Varying a minibinder against oligoribonuclease

The target is oligoribonuclease from Xanthomonas campestris pv. campestris: MADNVAGNDRLIWIDLEMTGLDTDRDSIIEIATIVTDAQLNVLAEGPELAIAHSLETLEAMDEWNRNQHRRSGLWQRVLDSQVTHAQAEAQTVAFLSEWIRAGASPMCGNSICQDRRFLHRQMSRLERYFHYRNLDVSTIKELARRWAPAVASGFAKSSAHTALSDVRDSIDELRHYRQFMGTLGGDNGGGVQN

The starting minibinder is: MSSGEKEISLEDMYSILYYAKKYNLTFEEFVEEYMEILGMSEEEVHENLLELFEKHHPELAKLLKKYIAGDATEEDLEAFMREVRRVAEEEVRQ

Predicted complex (target, then binder):
Amino acid sequence: MADNVAGNDRLIWIDLEMTGLDTDRDSIIEIATIVTDAQLNVLAEGPELAIAHSLETLEAMDEWNRNQHRRSGLWQRVLDSQVTHAQAEAQTVAFLSEWIRAGASPMCGNSICQDRRFLHRQMSRLERYFHYRNLDVSTIKELARRWAPAVASGFAKSSAHTALSDVRDSIDELRHYRQFMGTLGGDNGGGVQN
Amino acid sequence: MSSGEKEISLEDMYSILYYAKKYNLTFEEFVEEYMEILGMSEEEVHENLLELFEKHHPELAKLLKKYIAGDATEEDLEAFMREVRRVAEEEVRQ
């Protein structure tokens, strides 16, 4: 069969929620993905998966993480979940395989290196589904803070703070910066100059 | 068992700094989120943060003291948040 879903320039956007910052001791408790085309149009939203963990595991988090995950509703979603860690990885890979070939997309998101460290340790099949490069919107944010602070301050994230909402925010943030990139953003010379 | 019900751990502090970086909080949002998530008054936030910053991150302590004294400019508050984000990134890499 000919490859009718070429999609080589499609992008995979990802965010994780964890019990803490330590890739050796802490666990992934939520994962969400979105696939876009190269122009940042959403093609599909993947499953937003809370990953089952025991009450004991959740209670062992530091106080800030316990309170944050209770407030966001993730705490209860994790307790109610029947999705295992392996199932979450498999369902995510299955979703991505419908839209983009393995290795074709960098790992896209915000501050994505931490997410990648967790995936490398704990969901290596999913981690290897991405190209080895990252597309980290926080890199663009760092440039905007230095070169055009008004552009950096002009973007507001949502208040929901779930993995799926954070993925959408990362895409929206890159769309925001793109407006100011001139030729790189697709501007034919009629745009704002900085 | 926790016996210091209104104190935070060092681990709590780094989780908060990482959260502030992840969501690109302003200084005011940072204090408000800390208060709301941990159930602390603004005074308790200042006391807890200052104790930990003096010991572990003196530049943050210096800027927070300036704010508490009423001497901080808007640039000082922005510098505080830049340092928060830098510290959060450094600790994650460790």

All structures and binding outcomes here come from computed models of the complex, not from measurements.

Round 1 makes the replacements D12E, Y14L and I16M in the binder's first helix. Asp12 sits near target Asp62 and hydrogen-bonds to the backbone of target Glu63 and Trp64, Tyr14 grazes target Leu21, and Ile16 rests on Trp64. Predicted binding is about the same, so the start remains the reference, the best design so far. The variant's placement is too uncertain to explain why.

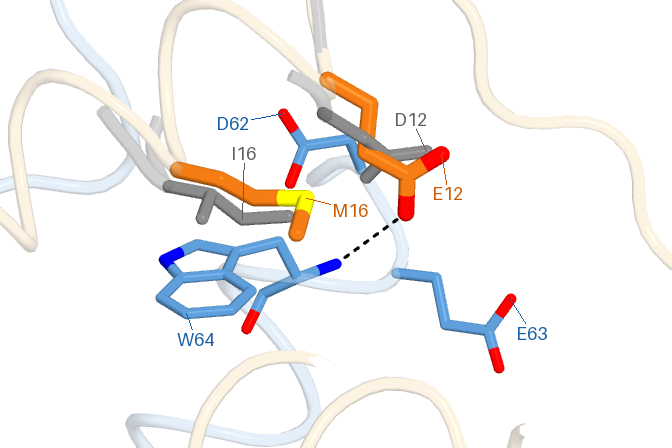
D12E and I16M by target Asp62, Glu63 and Trp64, with old side chains gray, new ones orange and target residues blue. Dashes in these pictures mark polar contacts in a single prediction; some don't hold up in repeat predictions, and the text doesn't count them.

Round 2 tries Y23S and I37Q. Binder Tyr23 contacts target His161 and Asp166, while Ile37, in helix 2, lies against target Trp64, Asn67 and Arg71. The variant is predicted to bind more weakly. No reliable pose emerges, but losing a ring and a hydrophobic side chain could cost packing.

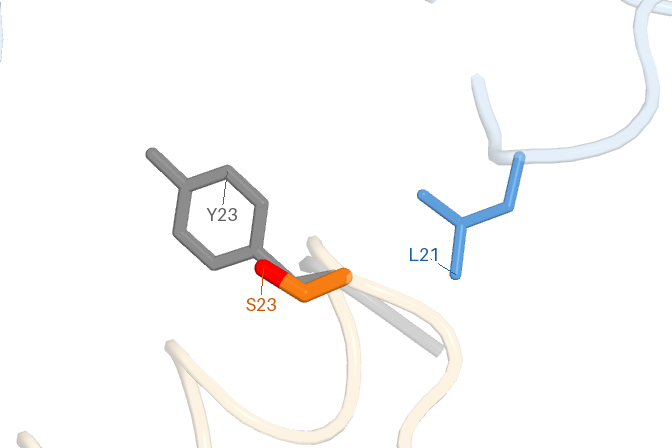
Y23S and target Leu21, with the old binder overlaid on the new pose.

Round 3 pairs S15R with L38W. Binder Ser15 hydrogen-bonds to target Asp62 and Asn65, and Leu38 leans on target Glu63 and Trp64. By the model, binding becomes less likely. The new contacts are uncertain, though the larger side chains may crowd this patch.

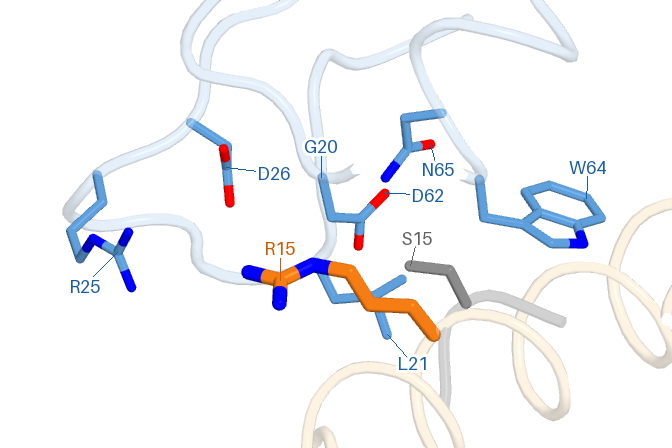
S15R among target residues including Asp62, Trp64 and Asn65.

Round 4 combines Y23N, N24D and V92H. Binder Tyr23 hydrogen-bonds to target Asp166, the loop residue Asn24 meets target Lys141 and Arg145, and Val92 in helix 5 brushes target Gln114 and Arg117. Predicted binding weakens. Without a dependable pose, the lost ring is only one suspect.

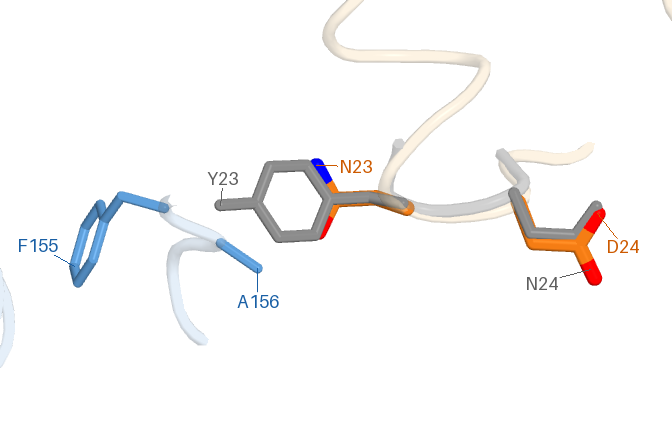
Y23N and N24D with target Phe155 and Ala156, the old binder overlaid on the new pose.

Round 5 brings Y14I, S15Y and V92L. Binder Tyr14 and Val92 touch the target only lightly, whereas Ser15 sits against target Asp62, Trp64 and Asn65. The model finds this design less likely to bind and cannot place it securely. Tyrosine, like arginine, may be too large for position 15.

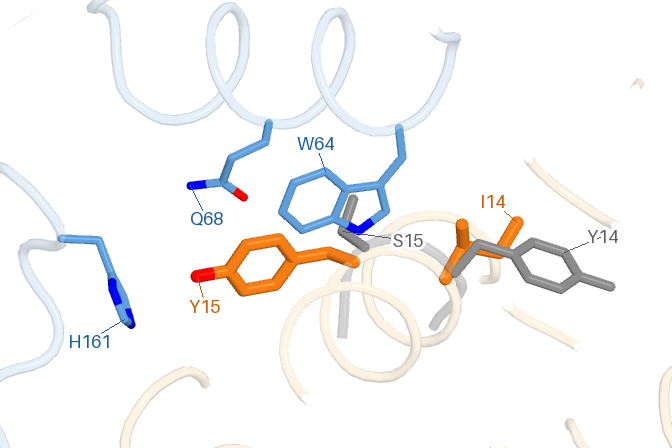
S15Y and Y14I with target Trp64, Gln68 and His161, the old binder overlaid on the new pose.

Round 6 introduces Y23D and N24E, where the old residues hydrogen-bond to target Asp166 and Arg145, respectively. Weaker binding is predicted. The geometry is unresolved, but an acid at binder position 23 would plausibly be repelled by Asp166.

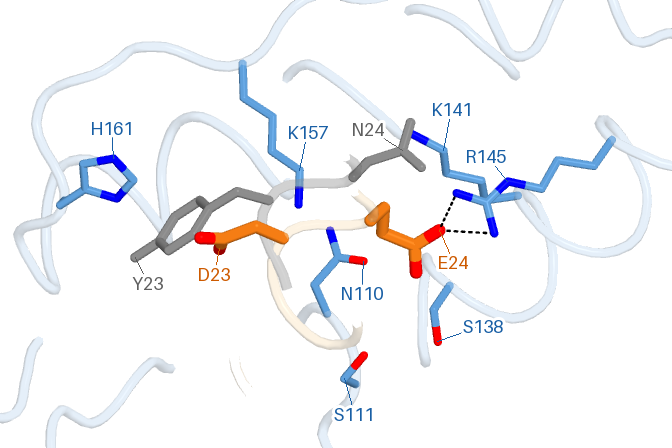
N24E and Y23D among target residues including Lys141, Arg145, Lys157 and His161.

Round 7 makes Y18W and E36W. Binder Tyr18 covers target Leu21, and Glu36 forms a salt bridge with target Arg71. The variant is expected to bind more weakly. Added bulk or the lost charge could be responsible, though there is no trustworthy pose to check.

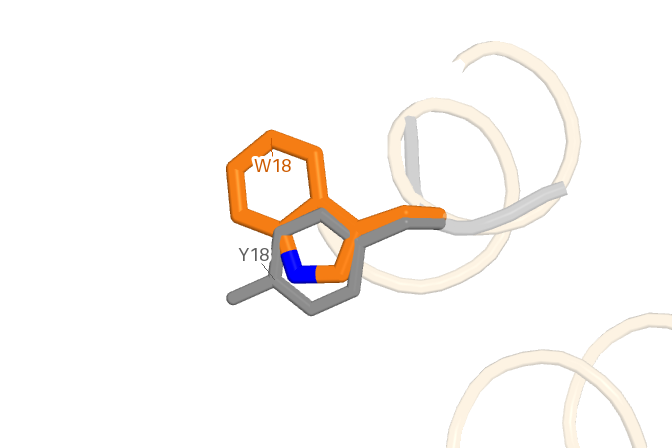
Y18W, with the old binder overlaid on the new pose and no target residue near enough to draw.

Round 8 tests K22D, Y23S and L38N. Binder Lys22 forms salt bridges with target Asp15, Glu17 and Asp166, Tyr23 lies on target His161, and Leu38 on target Trp64. Binding is less likely by the model, and the placement is doubtful. Pointing an acid into an acidic cluster probably hurts, although the other replacements may too.

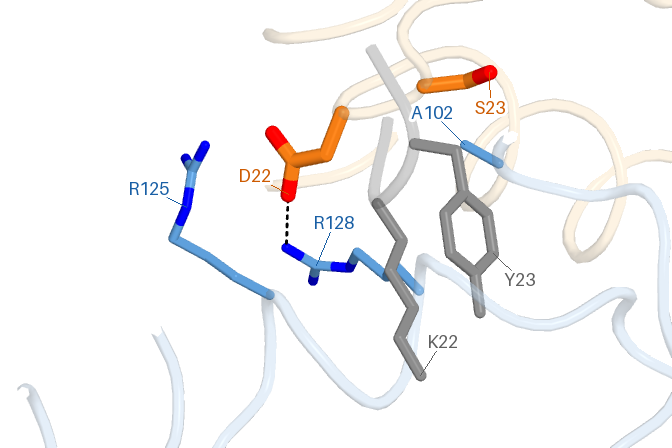
K22D and Y23S with target Ala102, Arg125 and Arg128, the old binder overlaid on the new pose.

Round 9 makes M1Q, E74P and R82K, at positions with no consistent target contact. Predicted binding hardly moves. Binder Lys82 lands near target Arg146, Val92 gains a backbone hydrogen bond to target Arg117, and Leu38 slips off target Trp64. These shifts seem to be minor or to cancel.

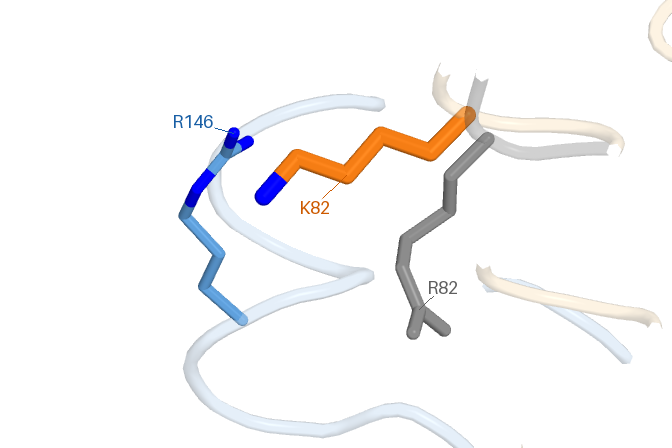
R82K beside target Arg146.

Round 10 pairs N24D with L38M. Binder Asn24 rests on target Lys141 and hydrogen-bonds to target Arg145, while Leu38 touches target Glu63 and Trp64. This design is predicted to bind far more tightly, and both replacements enter the reference. Asp24 forms salt bridges with both basic residues and a backbone hydrogen bond to target Lys157, and Met38 keeps leucine's partners. Charge pairing and methionine's flexibility could each help, but neither is tested alone.

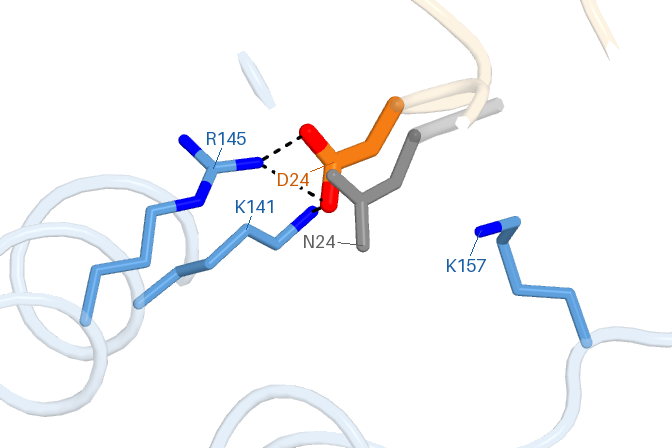
N24D with target Lys141, Arg145 and Lys157.

Round 11 tries D12Y and K21E. Binder Asp12 hydrogen-bonds to the backbone of target Glu63, and Lys21 just reaches target Ser111. The model rates binding far less likely and settles on no pose. Tyrosine may lose a backbone contact suited to an acid, while Glu21 adds negative charge not far from the target's acidic cluster.

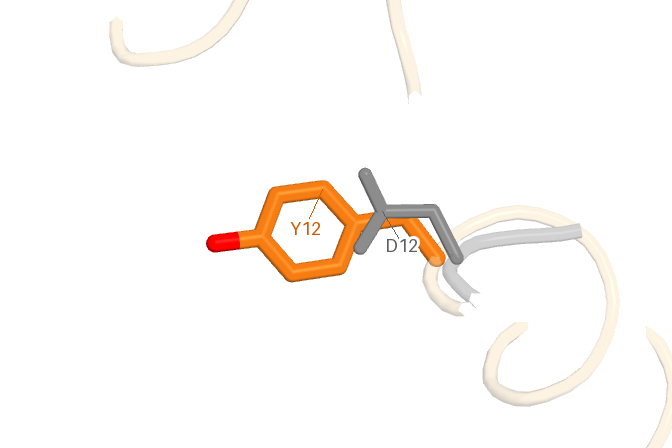
D12Y, with the old binder overlaid on the new pose and no target residue near enough to draw.

Round 12 makes Y19V and Y23N. Binder Tyr19 lies across target Trp64 and Gln68, and Tyr23 contacts target Glu17, Lys157, His161 and Asp166. Much weaker binding is predicted. The new contacts cannot be read reliably, but removing both rings probably leaves helix 1 poorly packed against the target.

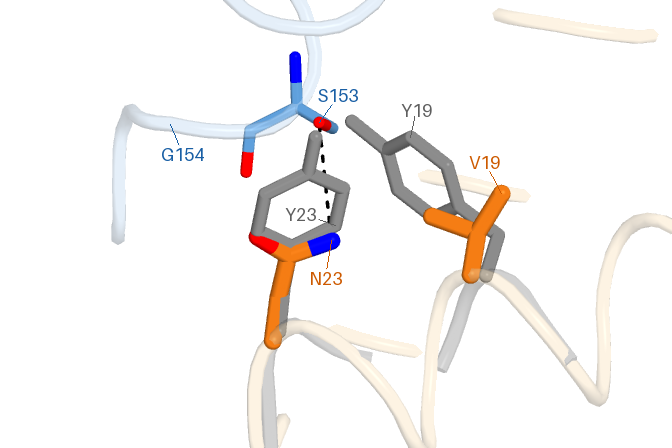
Y23N and Y19V with target Ser153 and Gly154, the old binder overlaid on the new pose.

Round 13 combines E11F, M38Y and R93W. Binder Glu11 touches target Asp62, Met38 lies on target Glu63 and Trp64, and Arg93 is near target Arg117. The result is predicted to bind more weakly. Phe11 has no steady partner, Trp93 only skims Arg117, and Tyr38 loses Trp64. Binder Asp24 also loses its bridge to target Lys141, suggesting a poorer fit despite some contacts gained elsewhere.

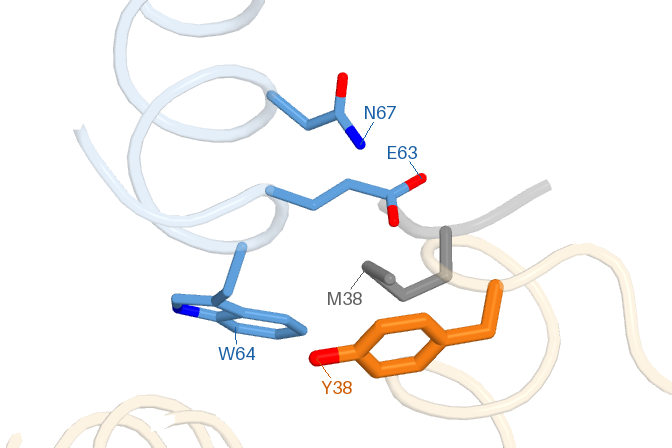
M38Y with target Glu63, Trp64 and Asn67.

Round 14 tests K21Q and R85W. Binder Lys21 grazes target Ser111, and Arg85 sits near the similarly charged target Arg145. Predicted binding stays level, and the reference stands. Gln21 hydrogen-bonds to Ser111 and Trp85 meets target Glu142, but binder Glu36 loses its bridge to target Arg71, perhaps offsetting those gains.

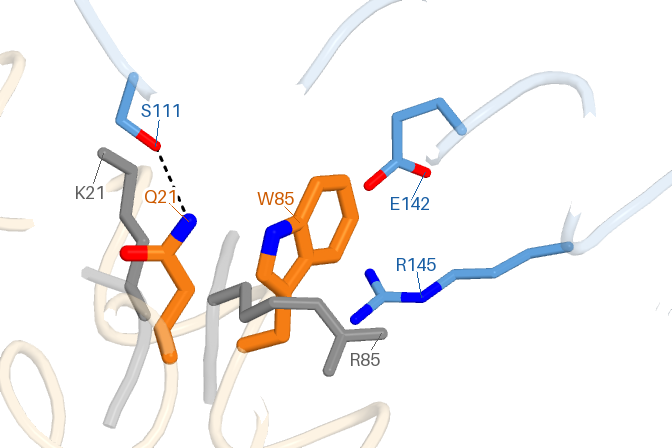
R85W and K21Q with target Ser111, Glu142 and Arg145.

Round 15 brings Y23Q and E36D. Binder Tyr23 hydrogen-bonds to target Glu17 and Asp166, and Glu36 pairs with target Arg71. By the model, this variant is less likely to bind. Asp36 keeps the salt bridge, but Gln23 retains only a backbone bond to target Lys157, and binder Lys22 loses its bridges to Glu17 and Asp166. A ring at 23 may help position that lysine.

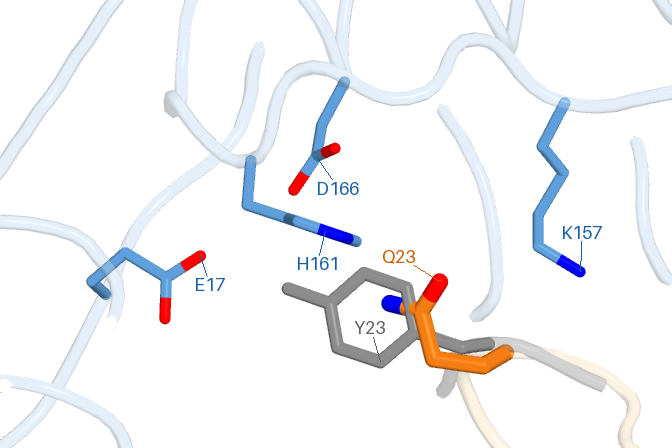
Y23Q with target Glu17, Lys157, His161 and Asp166.

Round 16 makes Y23H and I37V. Binder Tyr23 contacts target Glu17, Lys157, His161 and Asp166, and Ile37 sits against target Trp64, Asn67 and Gln68. Tighter binding is predicted, making this the reference. Val37 keeps those partners and adds target Arg71, while binder Tyr19 gains a hydrogen bond to Gln68. His23 holds only the backbone bond to Lys157, and binder Lys22 loses Asp166 but keeps Glu17. A snugger fit around valine may outweigh the losses, though the two replacements cannot be separated.

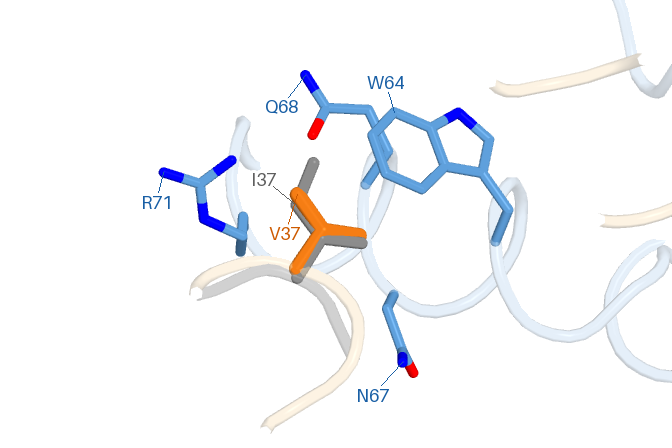
I37V with target Trp64, Asn67, Gln68 and Arg71.

Round 17 tries D24N, V92A and R93A. Binder Asp24 bridges target Lys141 and Arg145, Val92 touches target Leu21 and Gln114, and Arg93 brushes target Arg117. The prediction is essentially unchanged. Asn24 still touches Lys141 and hydrogen-bonds to Arg145, Ala92's backbone bonds to Arg117, and binder Lys22 regains target Asp166. The charge at 24 therefore looks dispensable in this combination.

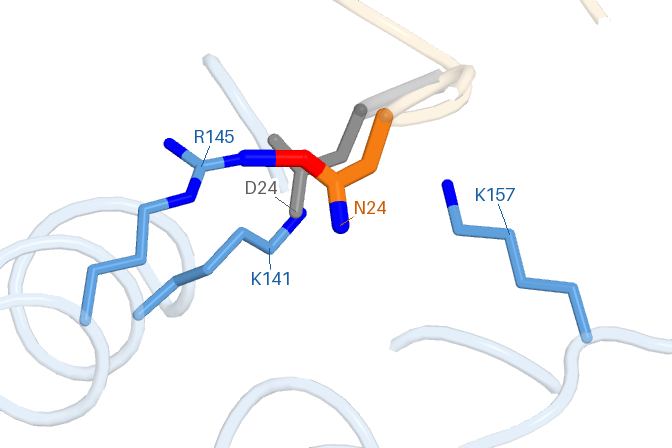
D24N with target Lys141, Arg145 and Lys157.

Round 18 combines S15N, Y19F and D24N. Binder Ser15 hydrogen-bonds to target Asp62 and Asn65, Tyr19 to target Gln68 and His161, and Asp24 pairs with target Lys141 and Arg145. Modelled binding matches the reference, which is kept. Asn15 preserves serine's hydrogen bonds, Phe19 packs against target Trp64, Gln68 and His161, and Asn24 behaves as before. The ring at 19 seems to matter more than its hydroxyl.

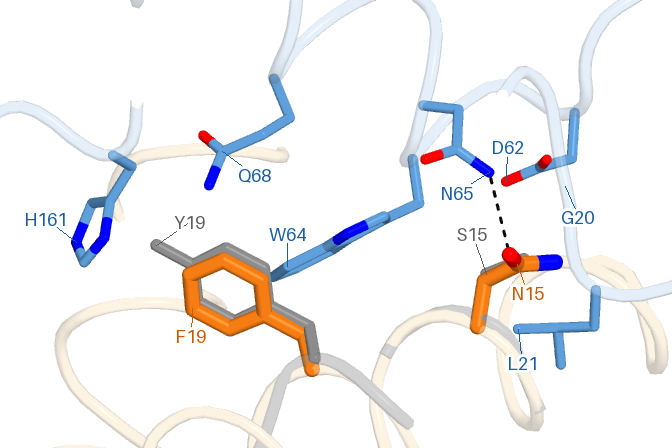
S15N and Y19F among target residues including Asp62, Trp64, Asn65, Gln68 and His161.

Round 19 makes Y34V, E91K and R93S. Binder Tyr34 skims target Trp64, Glu91 has no steady partner, and Arg93 grazes target Arg117. The variant is predicted to bind more tightly and becomes the reference. Val34 and Ser93 keep those faint contacts, Lys91 just reaches target Leu21, and binder Glu33 gains a hydrogen bond to target Gln68. These small changes do not clearly explain the gain.

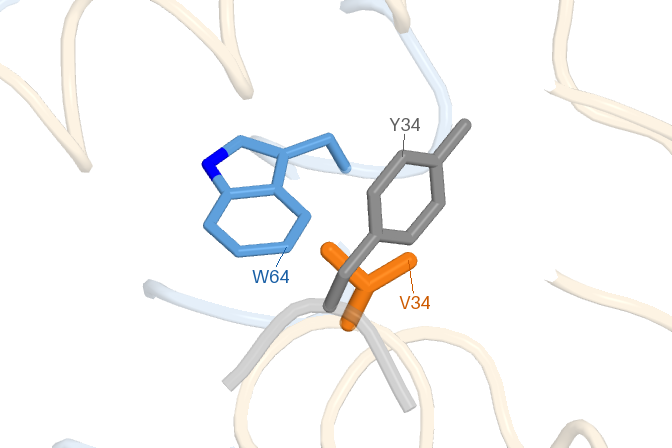
Y34V beside target Trp64.

The best design overall carries Y23H, N24D, Y34V, I37V, L38M, E91K and R93S, and is predicted to bind far more tightly than the start: MSSGEKEISLEDMYSILYYAKKHDLTFEEFVEEVMEVMGMSEEEVHENLLELFEKHHPELAKLLKKYIAGDATEEDLEAFMREVRRVAEEKVSQ

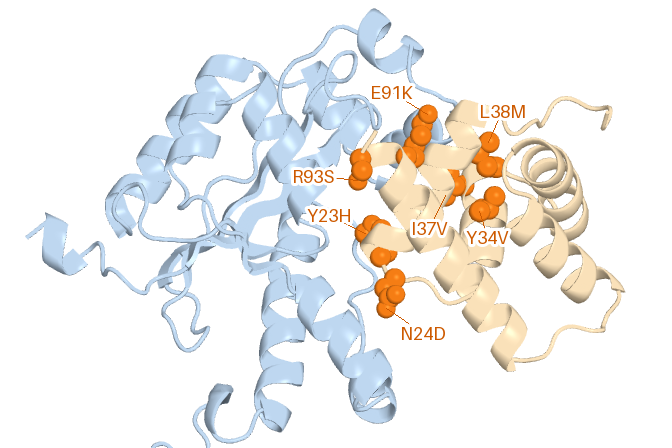
The whole final complex, with the target pale blue, the binder pale orange and side chains that differ from the start as orange spheres.

The predictions favor a binder that surrounds target Trp64 with Ile16, an aromatic ring at 19, a compact hydrophobic residue at 37 and a flexible one at 38. Nearby, they favor an acid at binder position 12 to meet the target backbone, and serine or asparagine at 15 to hydrogen-bond with target Asp62 and Asn65. Binder Tyr18 and Val92 cover target Leu21 and Gln114.

They also favor Lys22 facing target Asp15 and Glu17, tyrosine or histidine at 23, and aspartate or asparagine at 24 against target Lys141 and Arg145, with binder Glu33 and Glu36 pairing with target Arg71. Designs fare worse in the model when they put bulk at 15, large aromatics at 38 or acids at 21 to 23, or remove the ring at 19 or 23. Because every replacement comes with others, these preferences are inferred from combinations.